# Reading the interface of a minibinder against ribosomal protein uL14c

The starting design is a 91-residue minibinder that lays one strand and one helix against its target, the large ribosomal subunit protein uL14c.

Target sequence: MIQPQTLLNVADNSGARELMCIRIIGASNRRYAHIGDVIVAVIKEAVPNMPLARSEVVRAVIVRTCKELKRDNGMIIRYDDNAAVVIDQEGNPKGTRIFGAIARELRQLNFTKIVSLAPEVL

Starting design: SPELYQRLKKYLGDEAARALLEGGKAVVSLRIRRSKKKDEFTLTATVVKDGKRYRRRMTTKDDEAKIRELAMSAVRALDEVDDNVTIIIRQ

The predicted pose of the binder on its target:
Amino acid sequence: MIQPQTLLNVADNSGARELMCIRIIGASNRRYAHIGDVIVAVIKEAVPNMPLARSEVVRAVIVRTCKELKRDNGMIIRYDDNAAVVIDQEGNPKGTRIFGAIARELRQLNFTKIVSLAPEVL
Amino acid sequence: SPELYQRLKKYLGDEAARALLEGGKAVVSLRIRRSKKKDEFTLTATVVKDGKRYRRRMTTKDDEAKIRELAMSAVRALDEVDDNVTIIIRQ
């Protein structure tokens, strides 16, 4: 489950490697972030000599979660990590590549740029 | 169905396909890895059912798009098995 203080992997080449969730944007009553939610996060680890640095605060969209998802046909799917993609204020990815699989639900949630950069949309 | 069996056999192997179609709870994990040494892409499918483990590994050279399509096709085939199957996407 993704909530404040949850650590997340970064699934892009933005320069951030690990984030810590600070809060979930758009729902003060929600306790957990799900696929497609936008979080405010602090960078806990970053690639050296790149624009994003440790301790910077960024926005990110959840693209993988360990929490089980039940899809319309009854199939249950989950991922083996919690991961996010760093975005700007307009919702565009800051990186140019996405690593690993991302949830196909992101397409119906209108994250089309992120989906187009992903190697697997499962 | 015979068509579903052939698709499952293609992506998961004969024994796993038969086991999945018998019904009952199963866990299927899928992983795509790139080999640093050889620029190869490997899809590993692991099925666990009734305490038994079945593994199928498929490797392509210099064709990431093909391995991605295999993974998506495997998920689509698993969609058609009953709702006792849990899929884990591994990184």

Every structure and binding effect described here comes from computation, not from measurement.

The binder's fourth strand pairs with the target through backbone hydrogen bonds, from I87 to target I76 and R78, and from I89 to target R78 and D80. Just beyond that strand, the binder ends at Q91. On its third helix, R68 rests against target P119 and E120, M72 meets target L122, and D79 forms a salt bridge with target R104. Each variant is made from the running best, which at first is the starting design.

## The chain end and the surrounding face

Judge the Q91W variant: does predicted binding drop? Yes, it drops sharply. The binder's terminal glutamine lies against target R64 and hydrogen bonds to the backbone of target A101, while its own backbone bonds to target D80. With tryptophan, no reliable complex emerges, perhaps because the large ring cannot fit where the slim amide does.

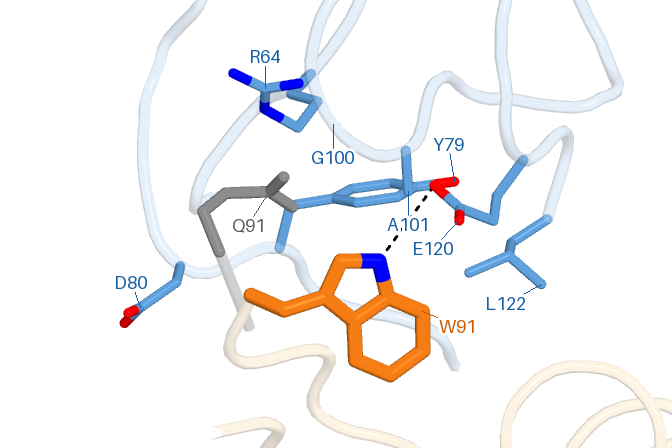
Q91W near target R64, D80 and A101, with the old side chain gray, the new one orange and target residues blue. The close-ups each come from a single predicted structure, whose polar contacts are dashed; the text counts only contacts that most of the models share.

True or false: T86W would cost the binder some of its predicted binding. True, binding is lost. T86, on the fourth strand, sits against target I76, whereas the tryptophan variant cannot be placed with confidence. The site may be poorly suited to so bulky a side chain.

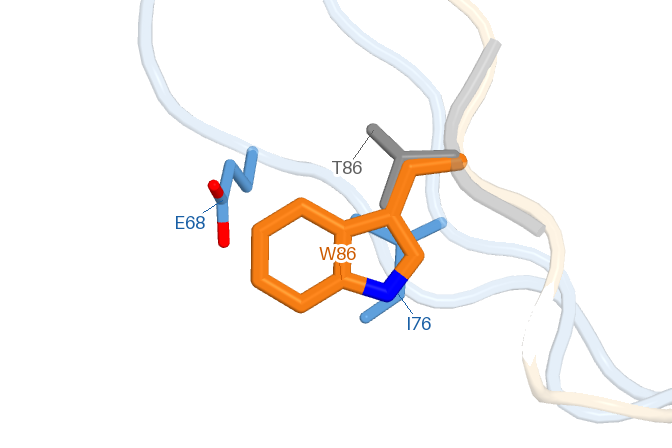
T86W beside target E68 and I76.

True or false: V75R makes this a weaker binder in the model. True, it becomes weaker. Binder V75, on the third helix, only grazes target M75 and L122, and with arginine the binder's position becomes uncertain. A long, charged side chain is plausibly a poor match for these two nonpolar neighbors.

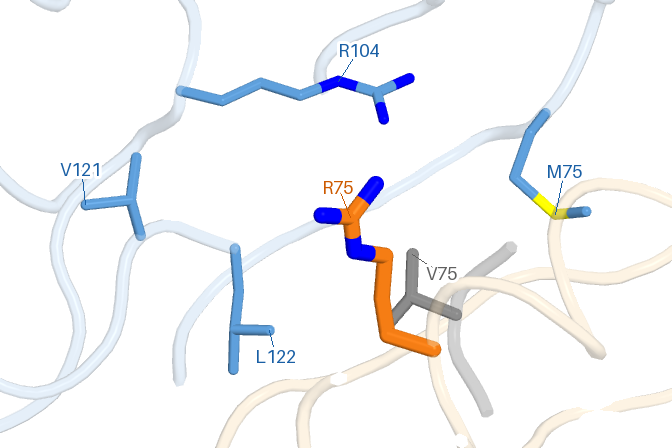
V75R among target M75, R104, V121 and L122.

If R31K were made, would you expect a stronger or weaker binder? Neither; predicted binding is comparable. This first-strand position makes no lasting contact with the target as arginine or as lysine, and it keeps its charge. Elsewhere, binder Q91 trades its contact with target R64 for one with target G100. The edit is not kept.

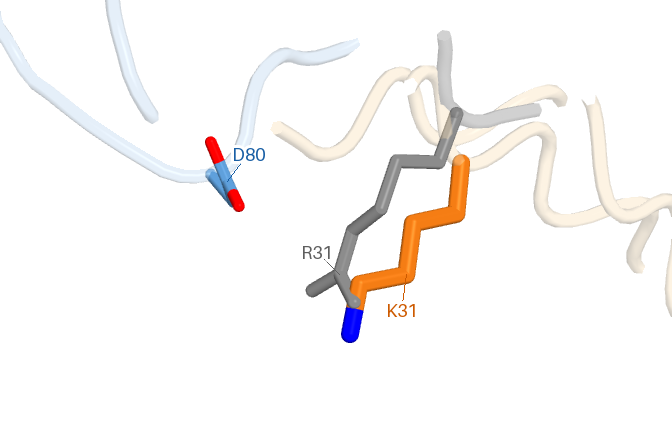
R31K shown with target D80.

What impact does Q91M have on binding strength? Predicted strength falls steeply. Methionine is close to glutamine in size but lacks the amide that bonds to target A101, and the variant has no dependable bound arrangement. This suggests that bulk is not the only concern at the chain end.

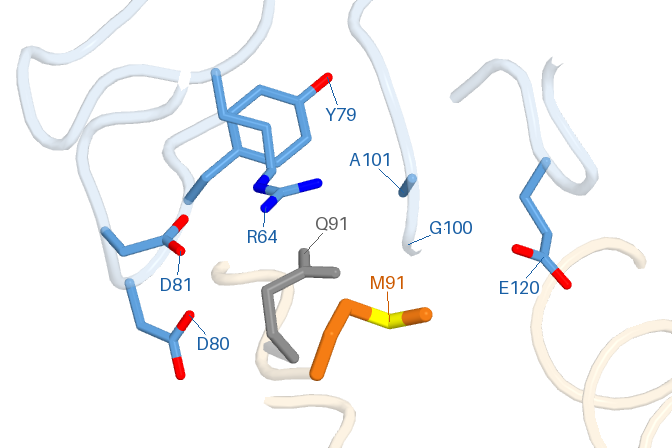
Q91M near target R64, D80 and A101.

Judge I32Y: does modelled binding drop? Yes, it drops. I32 reaches from the binder's first strand to rest on target E120. Tyrosine is larger and could offer a hydrogen bond, but the complex is too uncertain to show one. The ring may simply fit less well.

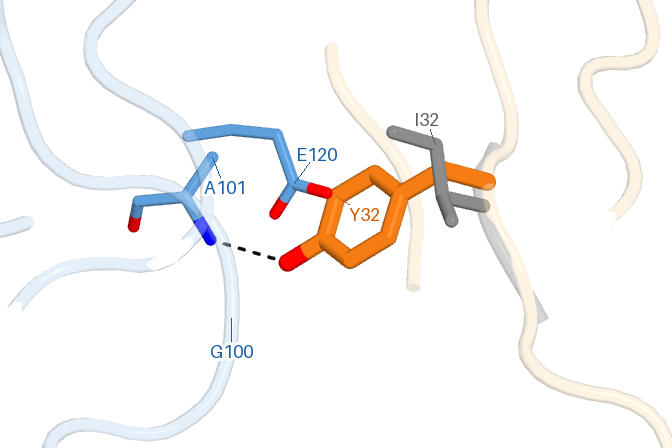
I32Y with target G100, A101 and E120.

True or false: Q91Y is expected to cost binding. True, and the loss is large. Tyrosine can hydrogen bond, yet no trustworthy arrangement replaces glutamine's contacts with target R64, D80 and A101. Its hydroxyl sits at the far end of a rigid ring, so it probably cannot stand in for the amide.

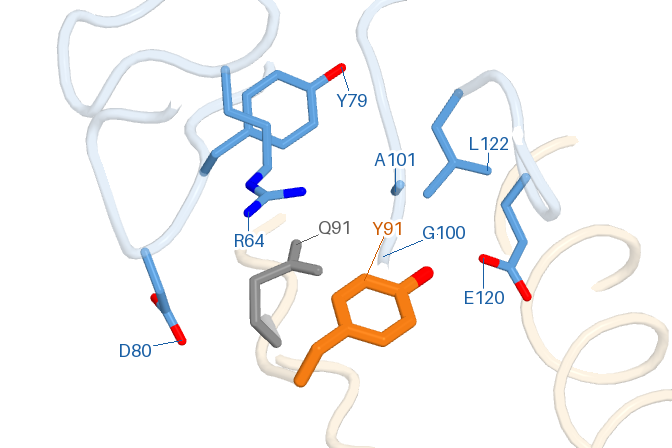
Q91Y near target R64, D80 and A101.

True or false: I88Q weakens predicted binding. True, by a wide margin. I88, on the fourth strand, lies against target R78, and glutamine leaves the docking unresolved. Isoleucine favors strand geometry and can cover the hydrocarbon part of an arginine, and the starting design may depend on that support.

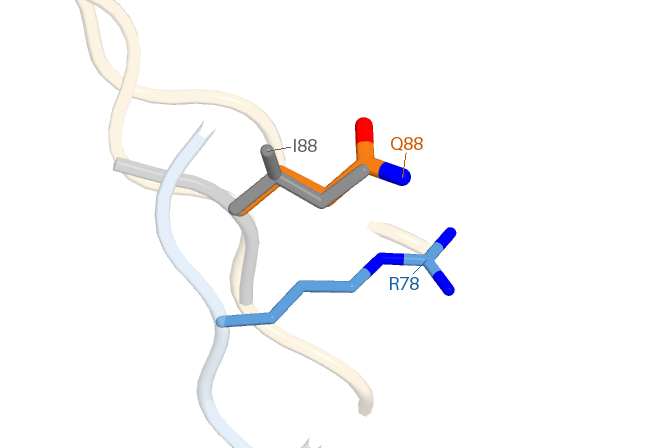
I88Q beside target R78.

With Q91E, would you call the result stronger or weaker? Much weaker, by prediction, and without a reliable placement. Glutamate keeps glutamine's shape but loses its side-chain hydrogen bond donor and brings a negative charge near target D80. Either change could disturb the original contacts, including the bond to target A101.

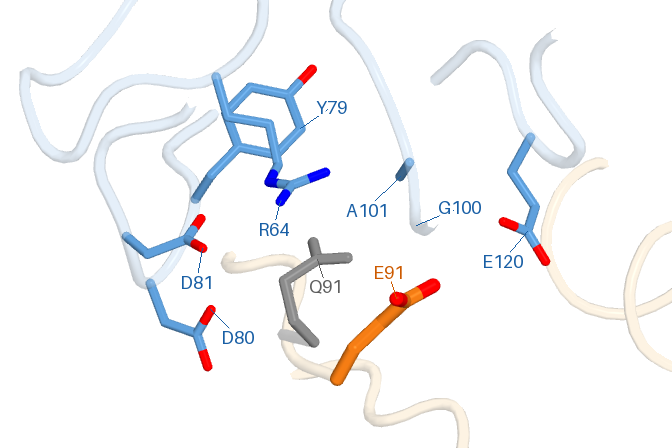
Q91E among target R64, D80, D81 and A101.

## The paired strand

Identify the impact of I87W on binding strength. Computed strength decreases greatly. Binder I87 sits within the strand pairing, with its side chain against target M75 and I77. The tryptophan variant finds no convincing fit, possibly because its ring holds the two backbones apart.

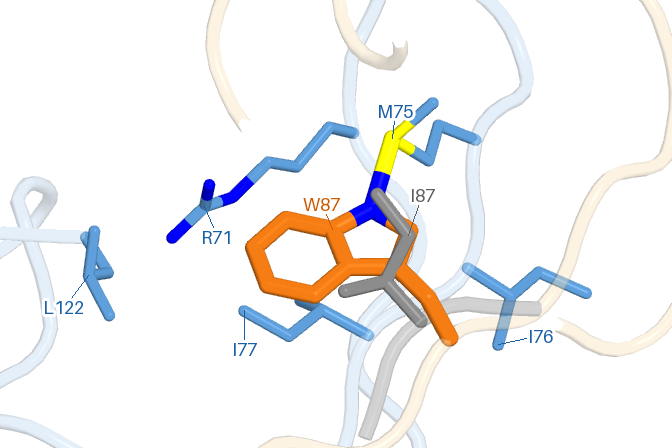
I87W among target M75, I76, I77 and L122.

Judge the I87V variant: does predicted binding drop? No, it climbs a long way, and this becomes the running best. Valine, one carbon smaller, keeps the contacts with target M75 and I77 and the backbone bonds to target I76 and R78. Binder V75 now settles against target M75, while binder D79 loses its backbone bond to target N73. The similar contacts hardly explain so large a gain, though a smaller branched residue may let the surfaces seat better.

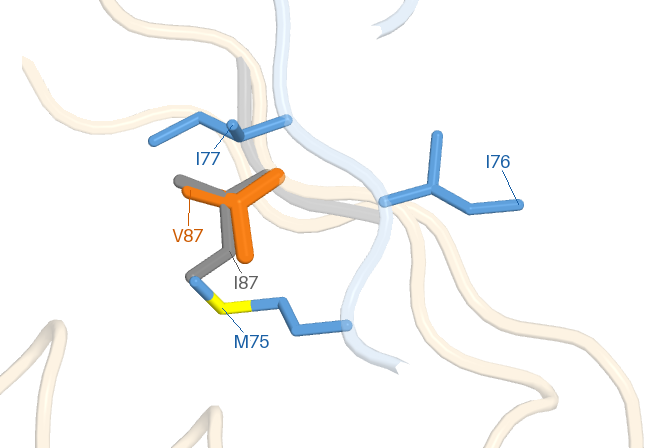
I87V against target M75, I76 and I77.

True or false: T86Y would cost some modelled binding. True, binding is lost. Tyrosine keeps threonine's contact with target I76 and adds packing and hydrogen bonds with target E68 and R78. Elsewhere, binder D79 regains its backbone bond to target N73, but binder R90 leaves target D80. Added contacts do not guarantee improvement; as with tryptophan, a large ring here may strain the strand's fit.

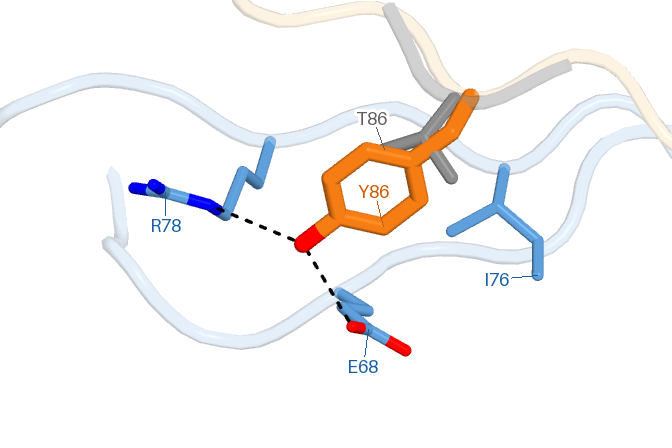
T86Y with target E68, I76 and R78.

## The connecting loop and its neighbors

True or false: D82G makes the binder weaker in the prediction. False, it becomes stronger, and the edit joins I87V in the running best. D82, in the loop before the fourth strand, has no stable target contact, while glycine brushes target N73, G74 and M75. Binder D79 loses contacts with target N73, and binder V75 with target M75. The gain may therefore come from glycine's backbone freedom, more than from any new contact.

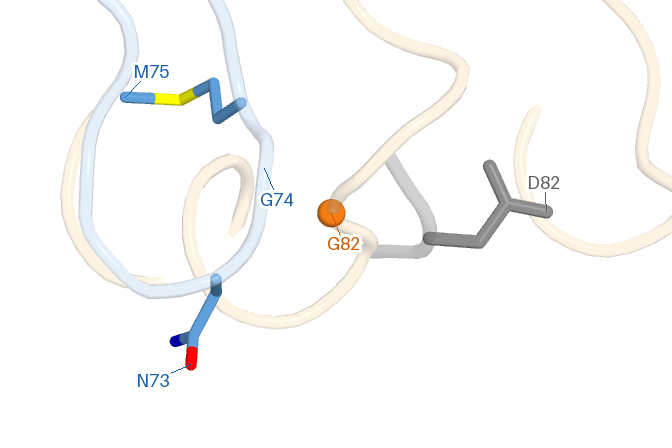
D82G near target N73, G74 and M75, with the old binder laid onto the new pose.

If G82S follows, is the result stronger or weaker? Weaker, according to the model. Serine retains only a faint touch on target M75, although binder D79 again rests on target N73. Since serine is also uncharged, the result suggests that glycine's flexibility or tiny size matters here. Glycine stays.

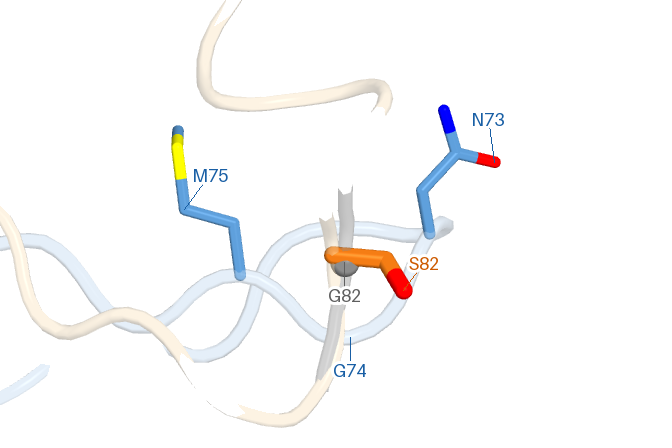
G82S near target N73, G74 and M75.

Identify the impact of I88Q on the present running best. Predicted binding strength is essentially unaffected. Glutamine lies against target R78 as isoleucine does, and binder Q91 loses its contact with target R64. The same edit is very damaging in the starting design, so I87V and D82G together appear to make the interface more tolerant. I88 is retained.

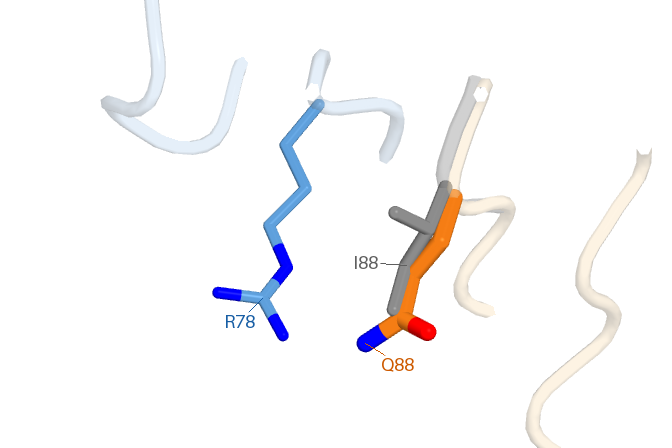
I88Q next to target R78.

Judge E80A: does computed binding drop? No, it holds steady. Binder E80, on the third helix, has no persistent target partner, and alanine just skims target N73. A backbone hydrogen bond appears between binder D83 and target N73, but brings no clear advantage, and the edit is not carried forward.

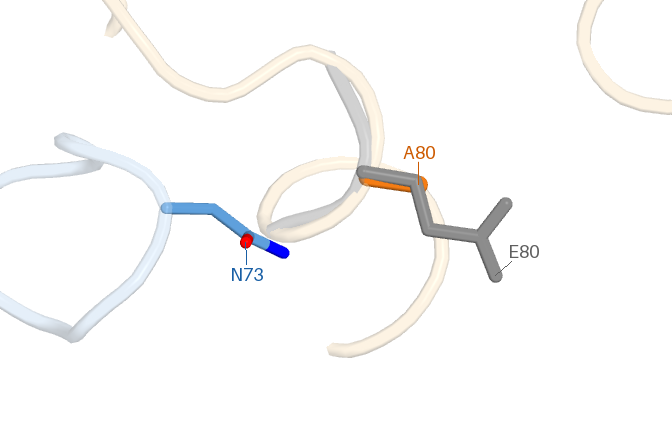
E80A near target N73.

## Facing the target's charged side chains

True or false: A71R would cost predicted binding. False; it gains binding and becomes the running best. On the third helix, A71 scarcely reaches target L122, whereas arginine lies along target E120 and forms a salt bridge with it. Binder R68 also gains a salt bridge to that glutamate, M72 packs against it, and D83 bonds to the backbone of target N73. These gains seem to outweigh the lost contacts of binder I32 with target E120 and binder V87 with target I77, and the lost bond from binder R68 to target P119.

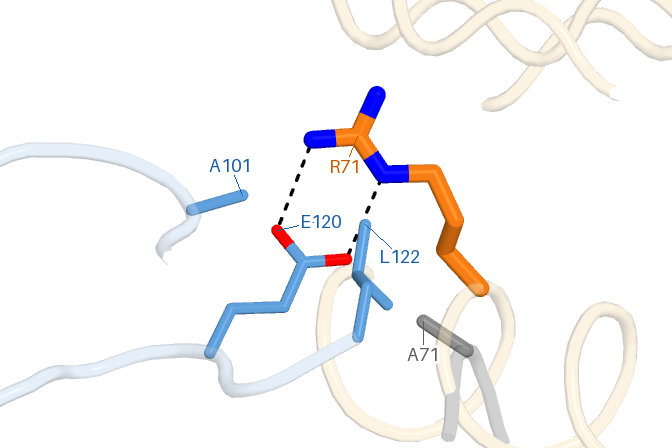
A71R with target A101, E120 and L122.

True or false: R71N makes a weaker binder. False; its predicted binding barely shifts. Asparagine still touches target E120, with a hydrogen bond replacing the salt bridge. Binder V87 regains target I77, while binder M72 loses target V121. A polar partner for the glutamate thus seems sufficient even without a positive charge. The running best keeps arginine.

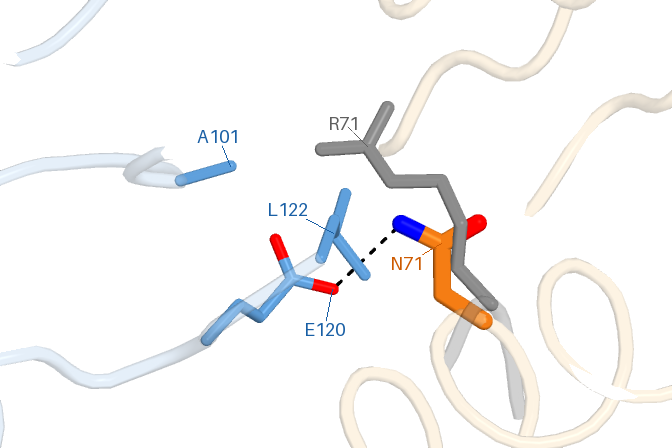
R71N with target A101, E120 and L122.

If T86E were made, would you call the result stronger or weaker? Neither; modelled binding is much as before. Glutamate preserves the contact with target I76 and forms a salt bridge with target R78, but also approaches the negative target E68. Attraction and repulsion may roughly cancel, and threonine remains.

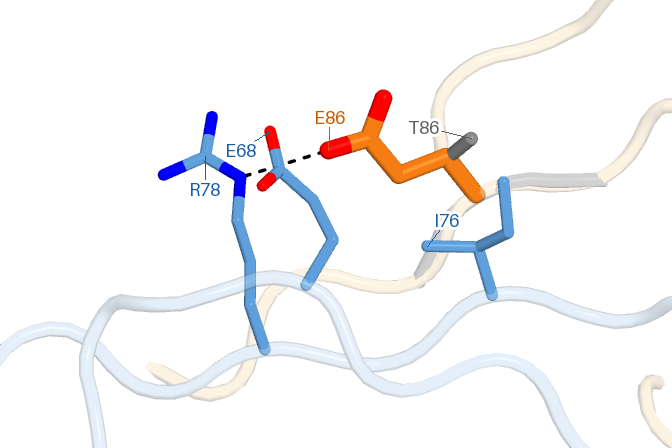
T86E with target E68, I76 and R78.

## The interface as a whole

The best design overall carries I87V, D82G and A71R. It is predicted to bind far better than the start, and its interface is modelled with confidence.

Final design: SPELYQRLKKYLGDEAARALLEGGKAVVSLRIRRSKKKDEFTLTATVVKDGKRYRRRMTTKDDEAKIRELRMSAVRALDEVGDNVTVIIRQ

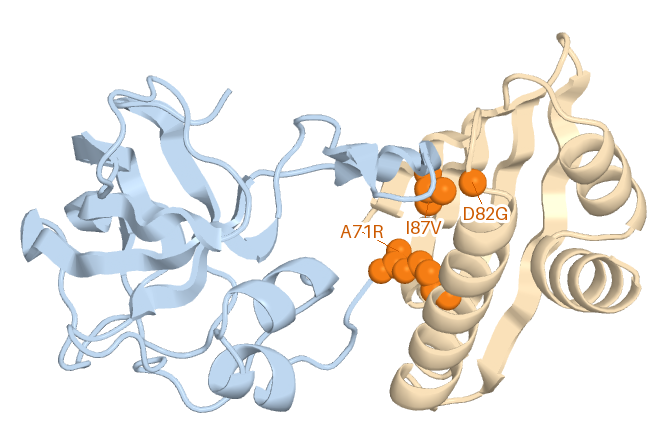
The final complex, with the target pale blue, the binder pale orange and side chains that differ from the start as orange spheres.

The predictions favor a binder whose strand pairs with the target's backbone at I76, R78 and D80, here through binder V85, V87 and I89. Position 87 does best with a small, branched, nonpolar side chain, while I89 covers target I77, Y79 and L122. Threonine or glutamate serves at binder position 86. Isoleucine is the safer choice at 88, where tolerance of glutamine depends on the rest of the design.

On the helix, the favored design sets nonpolar M72 and V75 against target L122, D79 against target R104, and R68 against target E120. Binder position 71 benefits from a polar side chain that reaches the same glutamate, either arginine or asparagine. Glycine is preferred at loop position 82. Glutamine beats every replacement tried at 91, although those comparisons use only the starting design, and only its backbone bond to target D80 persists in the final one.

The predictions argue against large aromatic rings at binder positions 32, 86, 87 and 91, arginine at 75, and methionine or glutamate at 91. They favor compact side chains along the paired strand, a flexible loop leading into it, and polar partners for target E120.